# Nanobody mutations at the sheet surface of a BamE domain

The binder covered a sheet of strands, with neighbouring loops and a helix, on the outer membrane protein assembly factor BamE domain-containing protein from Gammaproteobacteria. All structures and effects on binding came from computation, not experiment.

Target sequence: MKTKLAIIALSALALTACSKLTKENYDKLEMGMTQDEVEAILGSADNCGKTMGTMACTWGNEDSKHVKIVFMGDKAVTFTYDGLK

Starting nanobody: EVQLLESGGGEVQPGGSLRLSCAASGFTSSTALMSWYRQAPGKQREWVSTIISKDRTVYAESVKGRFTISRDNAKNTLYLQMSSLRAEDTAVYYCAKFKSGYGRVPNLDDLDEYWGQGTLVTVKP

Backbone model:
Amino acid sequence: MKTKLAIIALSALALTACSKLTKENYDKLEMGMTQDEVEAILGSADNCGKTMGTMACTWGNEDSKHVKIVFMGDKAVTFTYDGLK
Amino acid sequence: EVQLLESGGGEVQPGGSLRLSCAASGFTSSTALMSWYRQAPGKQREWVSTIISKDRTVYAESVKGRFTISRDNAKNTLYLQMSSLRAEDTAVYYCAKFKSGYGRVPNLDDLDEYWGQGTLVTVKP
Repeated sequence: MKTKLAIIALSALALTACSKLTKENYDKLEMGMTQDEVEAILGSADNCGKTMGTMACTWGNEDSKHVKIVFMGDKAVTFTYDGLK
Repeated sequence: EVQLLESGGGEVQPGGSLRLSCAASGFTSSTALMSWYRQAPGKQREWVSTIISKDRTVYAESVKGRFTISRDNAKNTLYLQMSSLRAEDTAVYYCAKFKSGYGRVPNLDDLDEYWGQGTLVTVKP
């Protein structure tokens, strides 16, 4: 437990630059961004699915903090968040 | 109340052209994110094109270079100009509007769309 927590804590310090799911970063999102541009800001999407030929991606967990984005033609058109700080 | 009414569908020969219209009411179309979808017989509804704010338009790869989405703010009307039509373009075409605005929206239910009744386009084999 403590050894894993220490490793996680050291990884958390390194991950501060990689832990990108924040309100500050969400506020950088703009309409027309590609999925690659969004992921440069928020990190890799956790789940993506196609419906009717459009793409919806989720960062985080629906039960906690998350961002959801709809892409049409590889361009972000609508996005929302919950639980970000 | 949001209403979307498609018109302009019909029968056309391969290589022909049609312009679809979507008369909008209950909101201002120039500030809304609006799209065209289509549903061929026996298939799922699929996205065709979206007009994003300020003359930004996006298209499904299958229609790029052949279809043009536009809108007339004075008439509160969305258009789809279709040219070089092919048999595989045969479908019921639907106009759609996101329930909220575009860009940043306050909750996930705002990602749903209002739909019109559809207009049938038939491209003869």

Numbering ran sequentially along each chain, without an antibody scheme. Each trial mutated the current lead, initially the starting nanobody.

## CDR3 and the target strands

Trial 1 combined p.Gly103Pro and p.Val105Pro, at CDR3 positions whose backbones hydrogen-bonded to target Phe79. The predicted consequence for complex formation was a loss. Those bonds disappeared and the binder shifted. Proline lacks a backbone NH and restricts bending, which may have disturbed this loop arrangement.

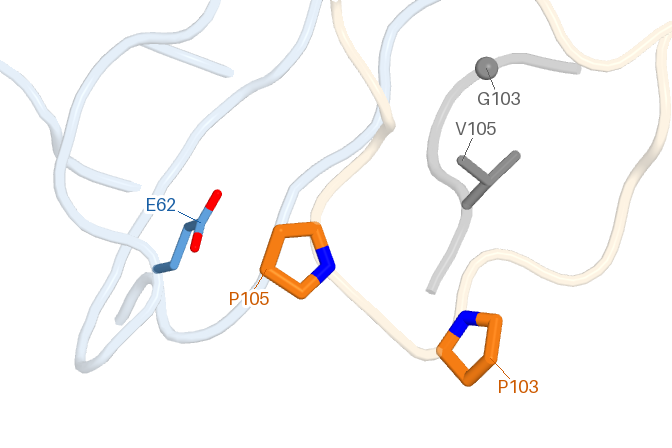
Overlay of p.Gly103Pro and p.Val105Pro near target Glu62, with old side chains gray, new ones orange and target residues blue. Throughout, dashed lines are the polar contacts of just the one model drawn; the description keeps to bonds found in a majority of the models.

Trial 2 introduced p.Leu33Tyr, p.Gly103Lys and p.Leu111Val. Binder Leu33 and Gly103 had contacted target Val77, and Leu111 target Val70 and Thr78. In predicted binding, this was a step backward. No reliable pose emerged, leaving the cause unresolved.

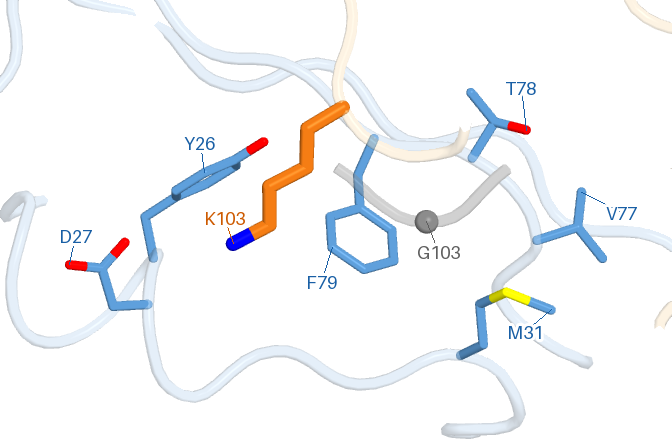
p.Gly103Lys laid onto the earlier pose, near target Val77 and Phe79.

Trial 3 paired p.Val105Pro with p.Leu108Gly, replacing a valine bonded to target Phe79 and Thr80 and a leucine resting against target Lys68 and Thr80. Recognition was predicted to deteriorate. Both replacements only grazed the target, and binder Arg104 lost its hydrogen bonds, suggesting a loosened loop.

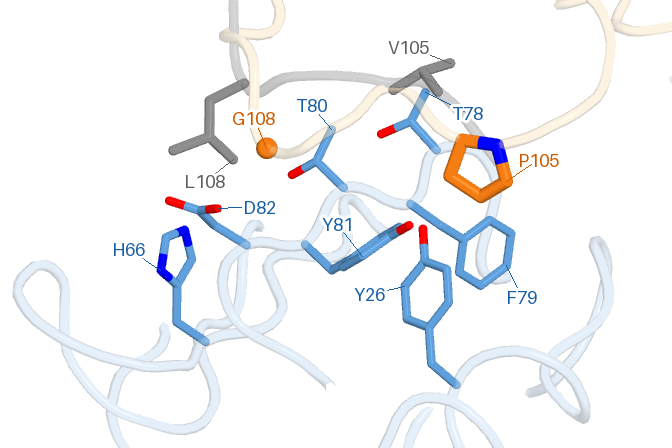
p.Val105Pro and p.Leu108Gly near target Phe79, Thr80 and Tyr81.

Trial 4 made p.Thr50Arg, p.Asn107Met and p.Leu108Ile. The threonine had touched target Met72, and the others target Thr80. The computed call was far worse. The binder could not be placed reliably, so crowding by arginine remained conjecture.

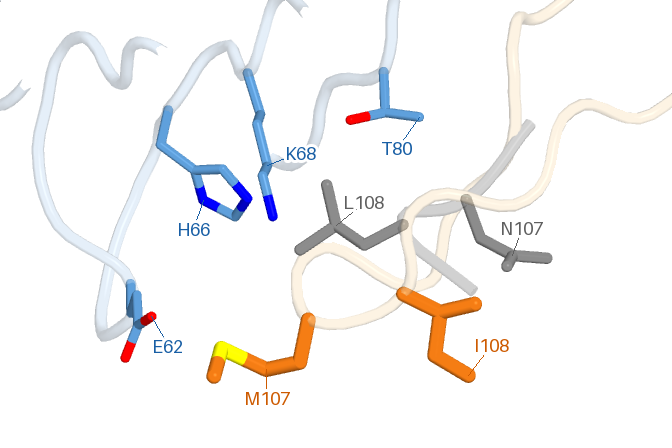
p.Leu108Ile and p.Asn107Met near target Lys68 and Thr80.

Trial 5 tested p.Ile52Val, where isoleucine lay against target Met31 and Val77, with p.Leu111Tyr, where leucine covered target Val70 and Thr78. Modelled complex formation suffered. The pose moved, valine scarcely reached its former partners, and tyrosine met target Thr51 instead. Either size change could have spoiled the fit.

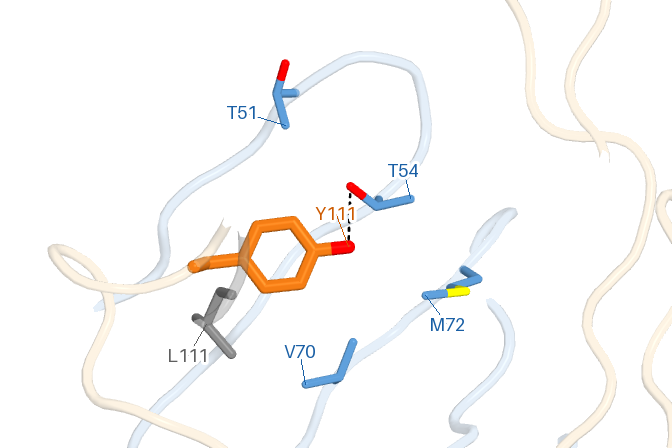
Overlay of p.Leu111Tyr near target Thr51 and Val70.

Trial 6 combined p.Leu33Ile, at a contact with target Val77, and p.Val105Tyr, at backbone bonds to target Phe79 and Thr80. Predicted binding neither gained nor lost appreciably. Isoleucine additionally reached target Thr78 while tyrosine made only glancing contacts, so the effects may have offset each other.

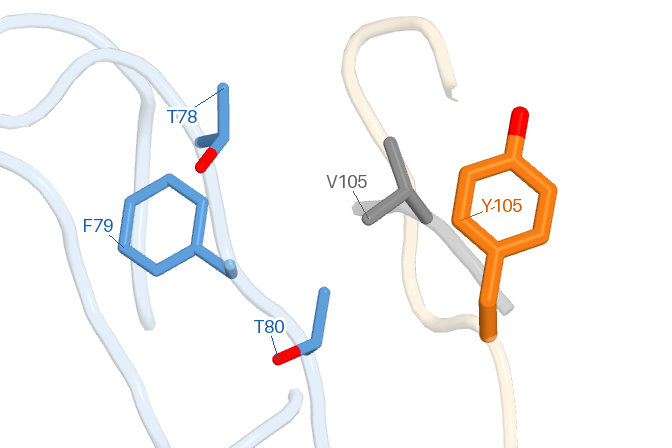
p.Val105Tyr beside target Thr78, Phe79 and Thr80.

## The helix and adjoining sheet

Trial 7 made p.Thr50His, beside target Met72, and p.Arg104Ser. The arginine had lain against target Tyr26, Asp27 and Phe79 and hydrogen-bonded to the target backbone at Asp27 and Leu29. Recognition was predicted to deteriorate sharply. Without a dependable pose, contacts could not explain why.

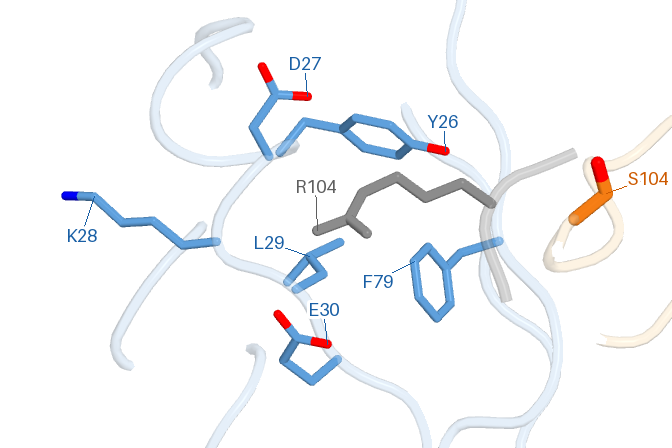
p.Arg104Ser laid onto the earlier pose, near target Tyr26, Asp27 and Leu29.

Trial 8 introduced p.Ser53Trp, p.Arg104Glu and p.Leu111Lys. Serine had brushed target Met31, arginine had engaged the helix, and leucine had covered target Val70 and Thr78. The computed call was worse. The binder shifted and no replacement held steady contact. Reversing a charge near backbone carbonyls, or adding one at a nonpolar patch, plausibly contributed.

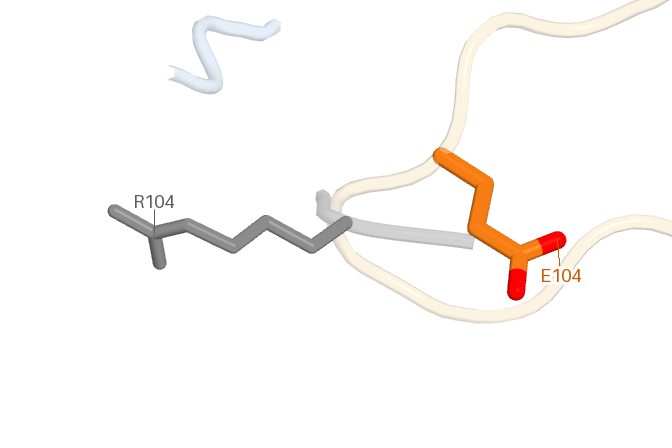
Overlay of p.Arg104Glu, with no target residue close enough to draw.

Trial 9 paired p.Asp110Pro with p.Glu113Leu. The aspartate had made no stable contact, and the glutamate only skimmed target Met72. The predicted consequence for complex formation was a large gain, and both mutations entered the current lead. Binder Pro110 settled against target Lys68, Val70, Thr78 and Thr80, its backbone bonding to Thr78, while Leu113 had no lasting partner. Binder Asn107 and Leu108 gained backbone bonds to target Tyr81 and Thr80, respectively, although Arg104 released target Asp27. Proline probably filled this patch and organized the loop, but removing either negative charge might also have helped.

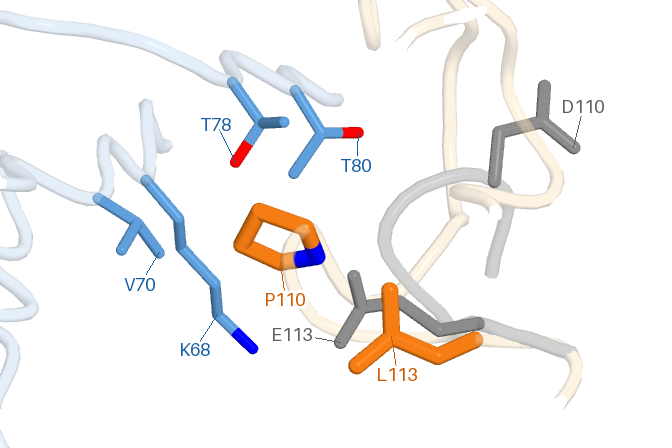
Overlay of p.Asp110Pro and p.Glu113Leu near target Lys68, Val70, Thr78 and Thr80.

## CDR2 and CDR3 across the sheet

Trial 10 combined p.Phe98Leu, p.Gly103Pro and p.Asn107Gly. In the current lead, phenylalanine touched target Met72 and Thr78, glycine grazed target Phe79, and asparagine bonded to target Tyr81. Predicted binding was essentially level. Leucine kept only Thr78, proline gained packing and a backbone bond to Phe79, and binder Gly107 preserved the Tyr81 bond, which apparently needed no side chain.

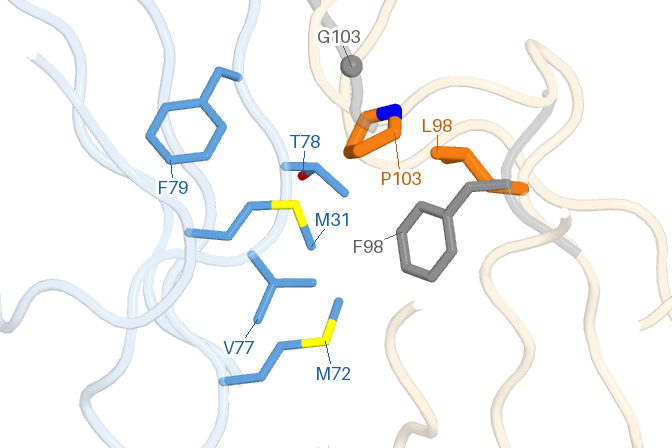
p.Gly103Pro and p.Phe98Leu near target Met31, Thr78 and Phe79.

Trial 11 made p.Ile52Gln, p.Pro110Met and p.Leu111Tyr. Isoleucine had contacted target Met31 and Val77, proline the patch around target Thr78, and leucine target Thr51 and Val70. Recognition was predicted to deteriorate greatly. Glutamine lost Val77, and methionine lost target Thr78 and Thr80. These losses perhaps outweighed tyrosine's new hydrogen bond to target Thr54.

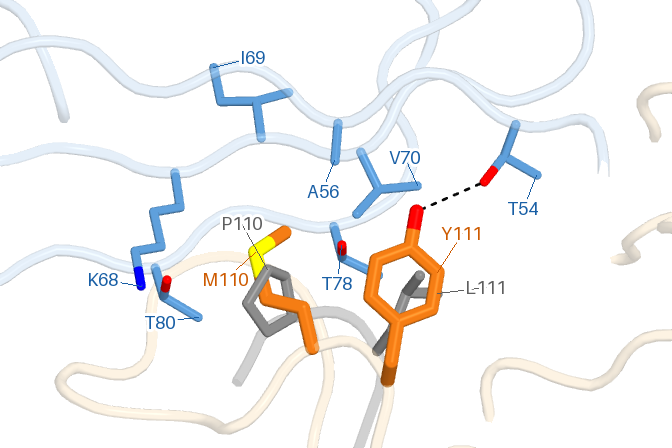
p.Pro110Met and p.Leu111Tyr near target Thr54, Lys68 and Val70.

Trial 12 tested p.Gly103Pro, p.Val105Gly and p.Asn107Gly, at residues that respectively brushed target Phe79 and bonded to target Thr80 and Tyr81. The computed call was no real difference. Binder Pro103 and Gly105 bonded to Phe79, and both glycines to Tyr81. Greater flexibility may have cancelled the benefit of the added bonds.

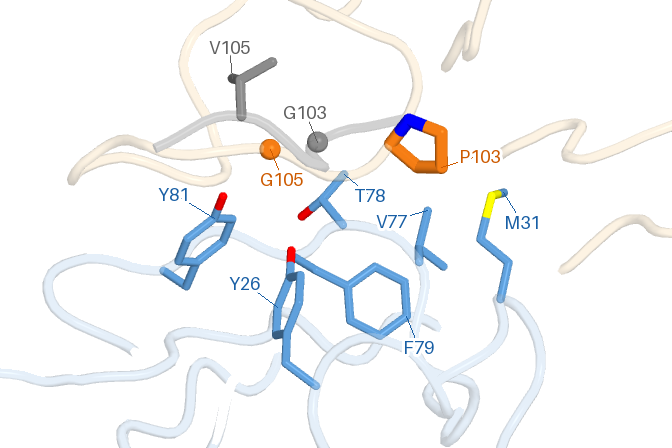
p.Val105Gly and p.Gly103Pro near target Tyr26, Phe79 and Tyr81.

Trial 13 paired p.Tyr59Lys, at a marginal contact with target Gly73, and p.Pro106Met, against target Tyr81. Modelled complex formation was about the same. Both contacts persisted, suggesting little dependence on these particular side chains.

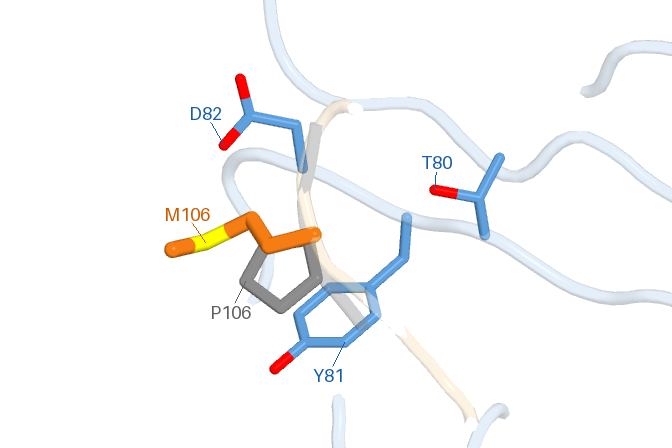
p.Pro106Met beside target Thr80, Tyr81 and Asp82.

Trial 14 introduced p.Ile52Leu, p.Phe98Leu and p.Val105Pro. Isoleucine had touched target Met31 and Val77, phenylalanine target Met72 and Thr78, and valine's backbone target Thr80. In predicted binding, this was an improvement, and all three were carried forward. Binder Leu52 kept its partners, Leu98 kept Thr78, and Pro105 made only light contact. Binder Arg104 gained a backbone bond to target Tyr26 and packing against target Leu29 and Phe79. Better seating of arginine was a possible cause, though no mutation was isolated.

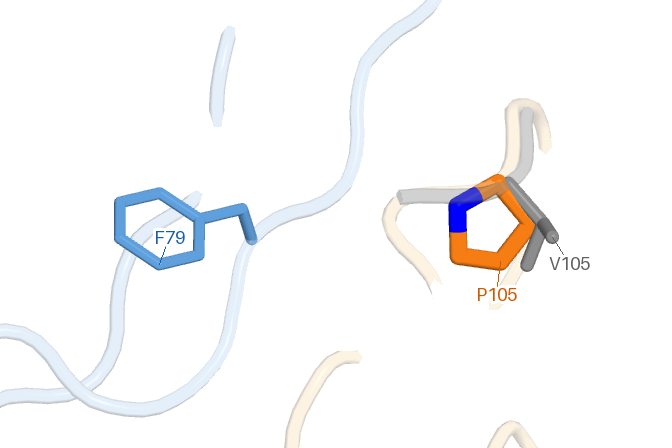
p.Val105Pro beside target Phe79.

## The helix and the Val70 patch

Trial 15 made p.Thr50Asn, against target Met72, and p.Arg104Tyr, against target Tyr26, Leu29 and Phe79. Recognition was predicted to deteriorate. Asparagine hardly reached Met72 and tyrosine found no steady partner, probably because it could not reproduce arginine's flexible reach and hydrogen bonding.

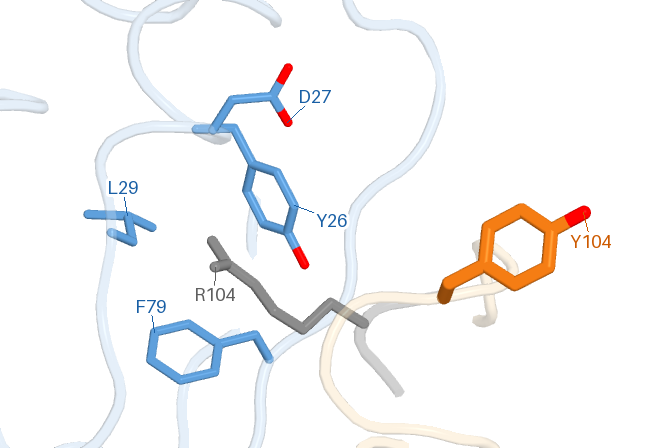
p.Arg104Tyr near target Tyr26, Leu29 and Phe79.

Trial 16 combined p.Leu108Ile, at a backbone bond to target Thr80, with p.Leu111Trp, against target Val70. The computed call was far worse. Isoleucine retained its bond and tryptophan spread onto target Thr51, Met52 and Ala56, but binder Pro110 lost its bond to target Thr78. The bulky ring may have displaced its neighbour.

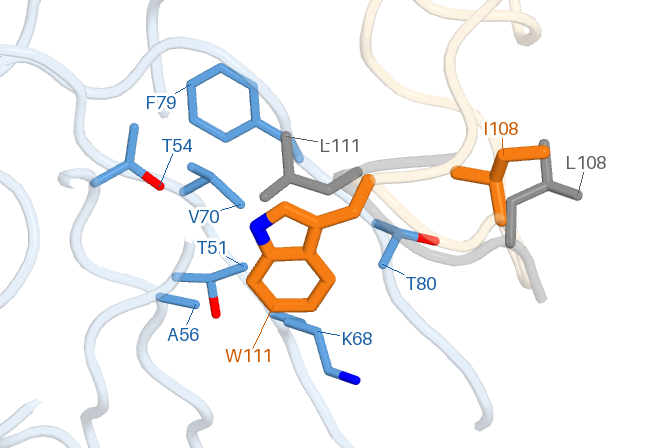
p.Leu111Trp and p.Leu108Ile near target Thr51, Val70 and Thr80.

Trial 17 tested p.Leu33Met, against target Val77, and p.Asn107Tyr, where asparagine bonded to target Tyr81 and touched target Asp82. The predicted consequence for complex formation was a large loss. Methionine added contact with target Thr78, but the Tyr81 bond vanished, as did the bond from binder Arg104's backbone to target Tyr26. Tyrosine possibly pulled the loop out of alignment.

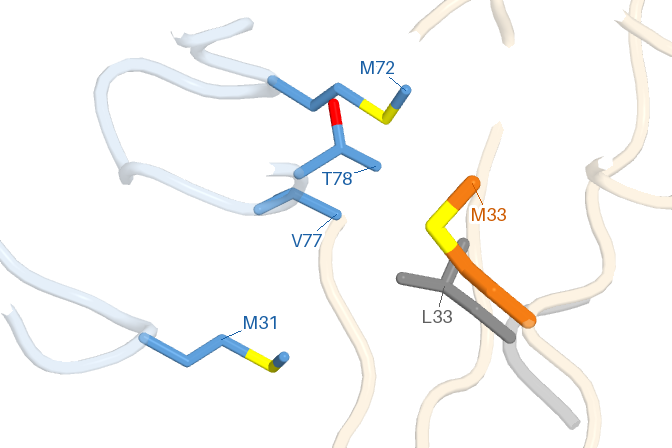
p.Leu33Met near target Val77 and Thr78.

Trial 18 paired p.Thr28Ile, at a position without stable contact, and p.Arg104Phe, where arginine bonded to target Tyr26 and Leu29. Predicted binding took a step backward. Isoleucine remained unengaged and phenylalanine merely skimmed target Tyr26, Phe79 and Tyr81, pointing to the loss of arginine's interactions as the likelier cause.

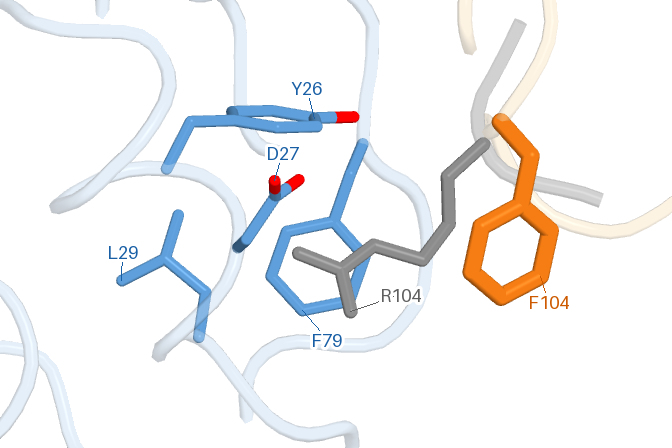
p.Arg104Phe near target Tyr26, Leu29 and Phe79.

Trial 19 made p.Pro106Phe, against target Tyr81, and p.Leu111Glu, against target Val70. Recognition was predicted to deteriorate severely. The pose changed, with phenylalanine moving onto target Val70, Thr78 and Thr80 and glutamate losing steady contact. A carboxylate probably suited that patch poorly, and the aromatic ring may have competed for it.

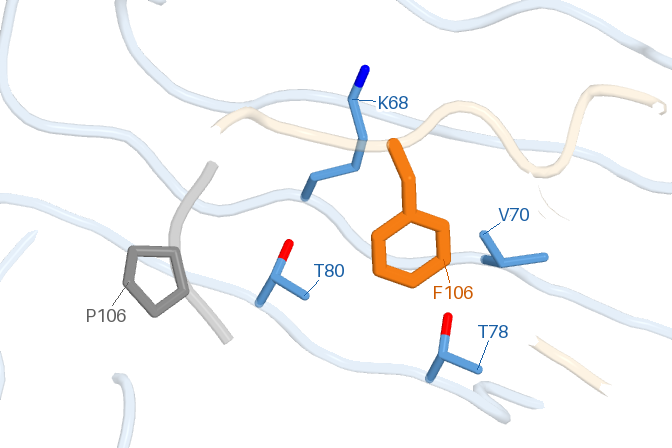
Overlay of p.Pro106Phe near target Lys68, Val70, Thr78 and Thr80.

## The whole interface

The best design came from trial 14 and carried p.Ile52Leu, p.Phe98Leu, p.Val105Pro, p.Asp110Pro and p.Glu113Leu. Its interface was confidently modelled, and its predicted binding was far better than that of the starting nanobody.

Final sequence: EVQLLESGGGEVQPGGSLRLSCAASGFTSSTALMSWYRQAPGKQREWVSTILSKDRTVYAESVKGRFTISRDNAKNTLYLQMSSLRAEDTAVYYCAKLKSGYGRPPNLDPLDLYWGQGTLVTVKP

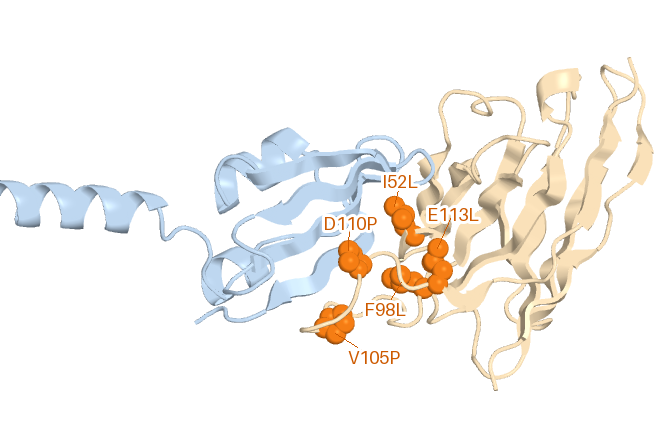
The final complex, with the target pale blue, the binder pale orange and mutated side chains as orange spheres.

The predictions favored a CDR3 with arginine at 104, reaching the target backbone at Tyr26 and Leu29, proline at 110 on the patch around target Thr78, and leucine at 111 against target Val70. Backbone bonds from binder positions 107 and 108 lay along target Tyr81 and Thr80. Aliphatic residues at binder positions 33 and 52 covered target Val77, compact Thr50 met target Met72, and framework Tyr37, Trp47 and Trp115 surrounded target Met52.

The predictions disfavored every variant replacing binder Thr50, Arg104, Leu108 or Leu111, or enlarging Asn107, although each carried other mutations too. Extra contacts from bulky rings at 111 never brought a predicted gain. Prolines at binder positions 103 and 105 appeared to depend on context, accompanying losses in the starting loop but being tolerated once Pro110 and Leu113 were present. Overall, the models preferred compact nonpolar side chains on the sheet that left the loop's backbone bonds and its arginine in place.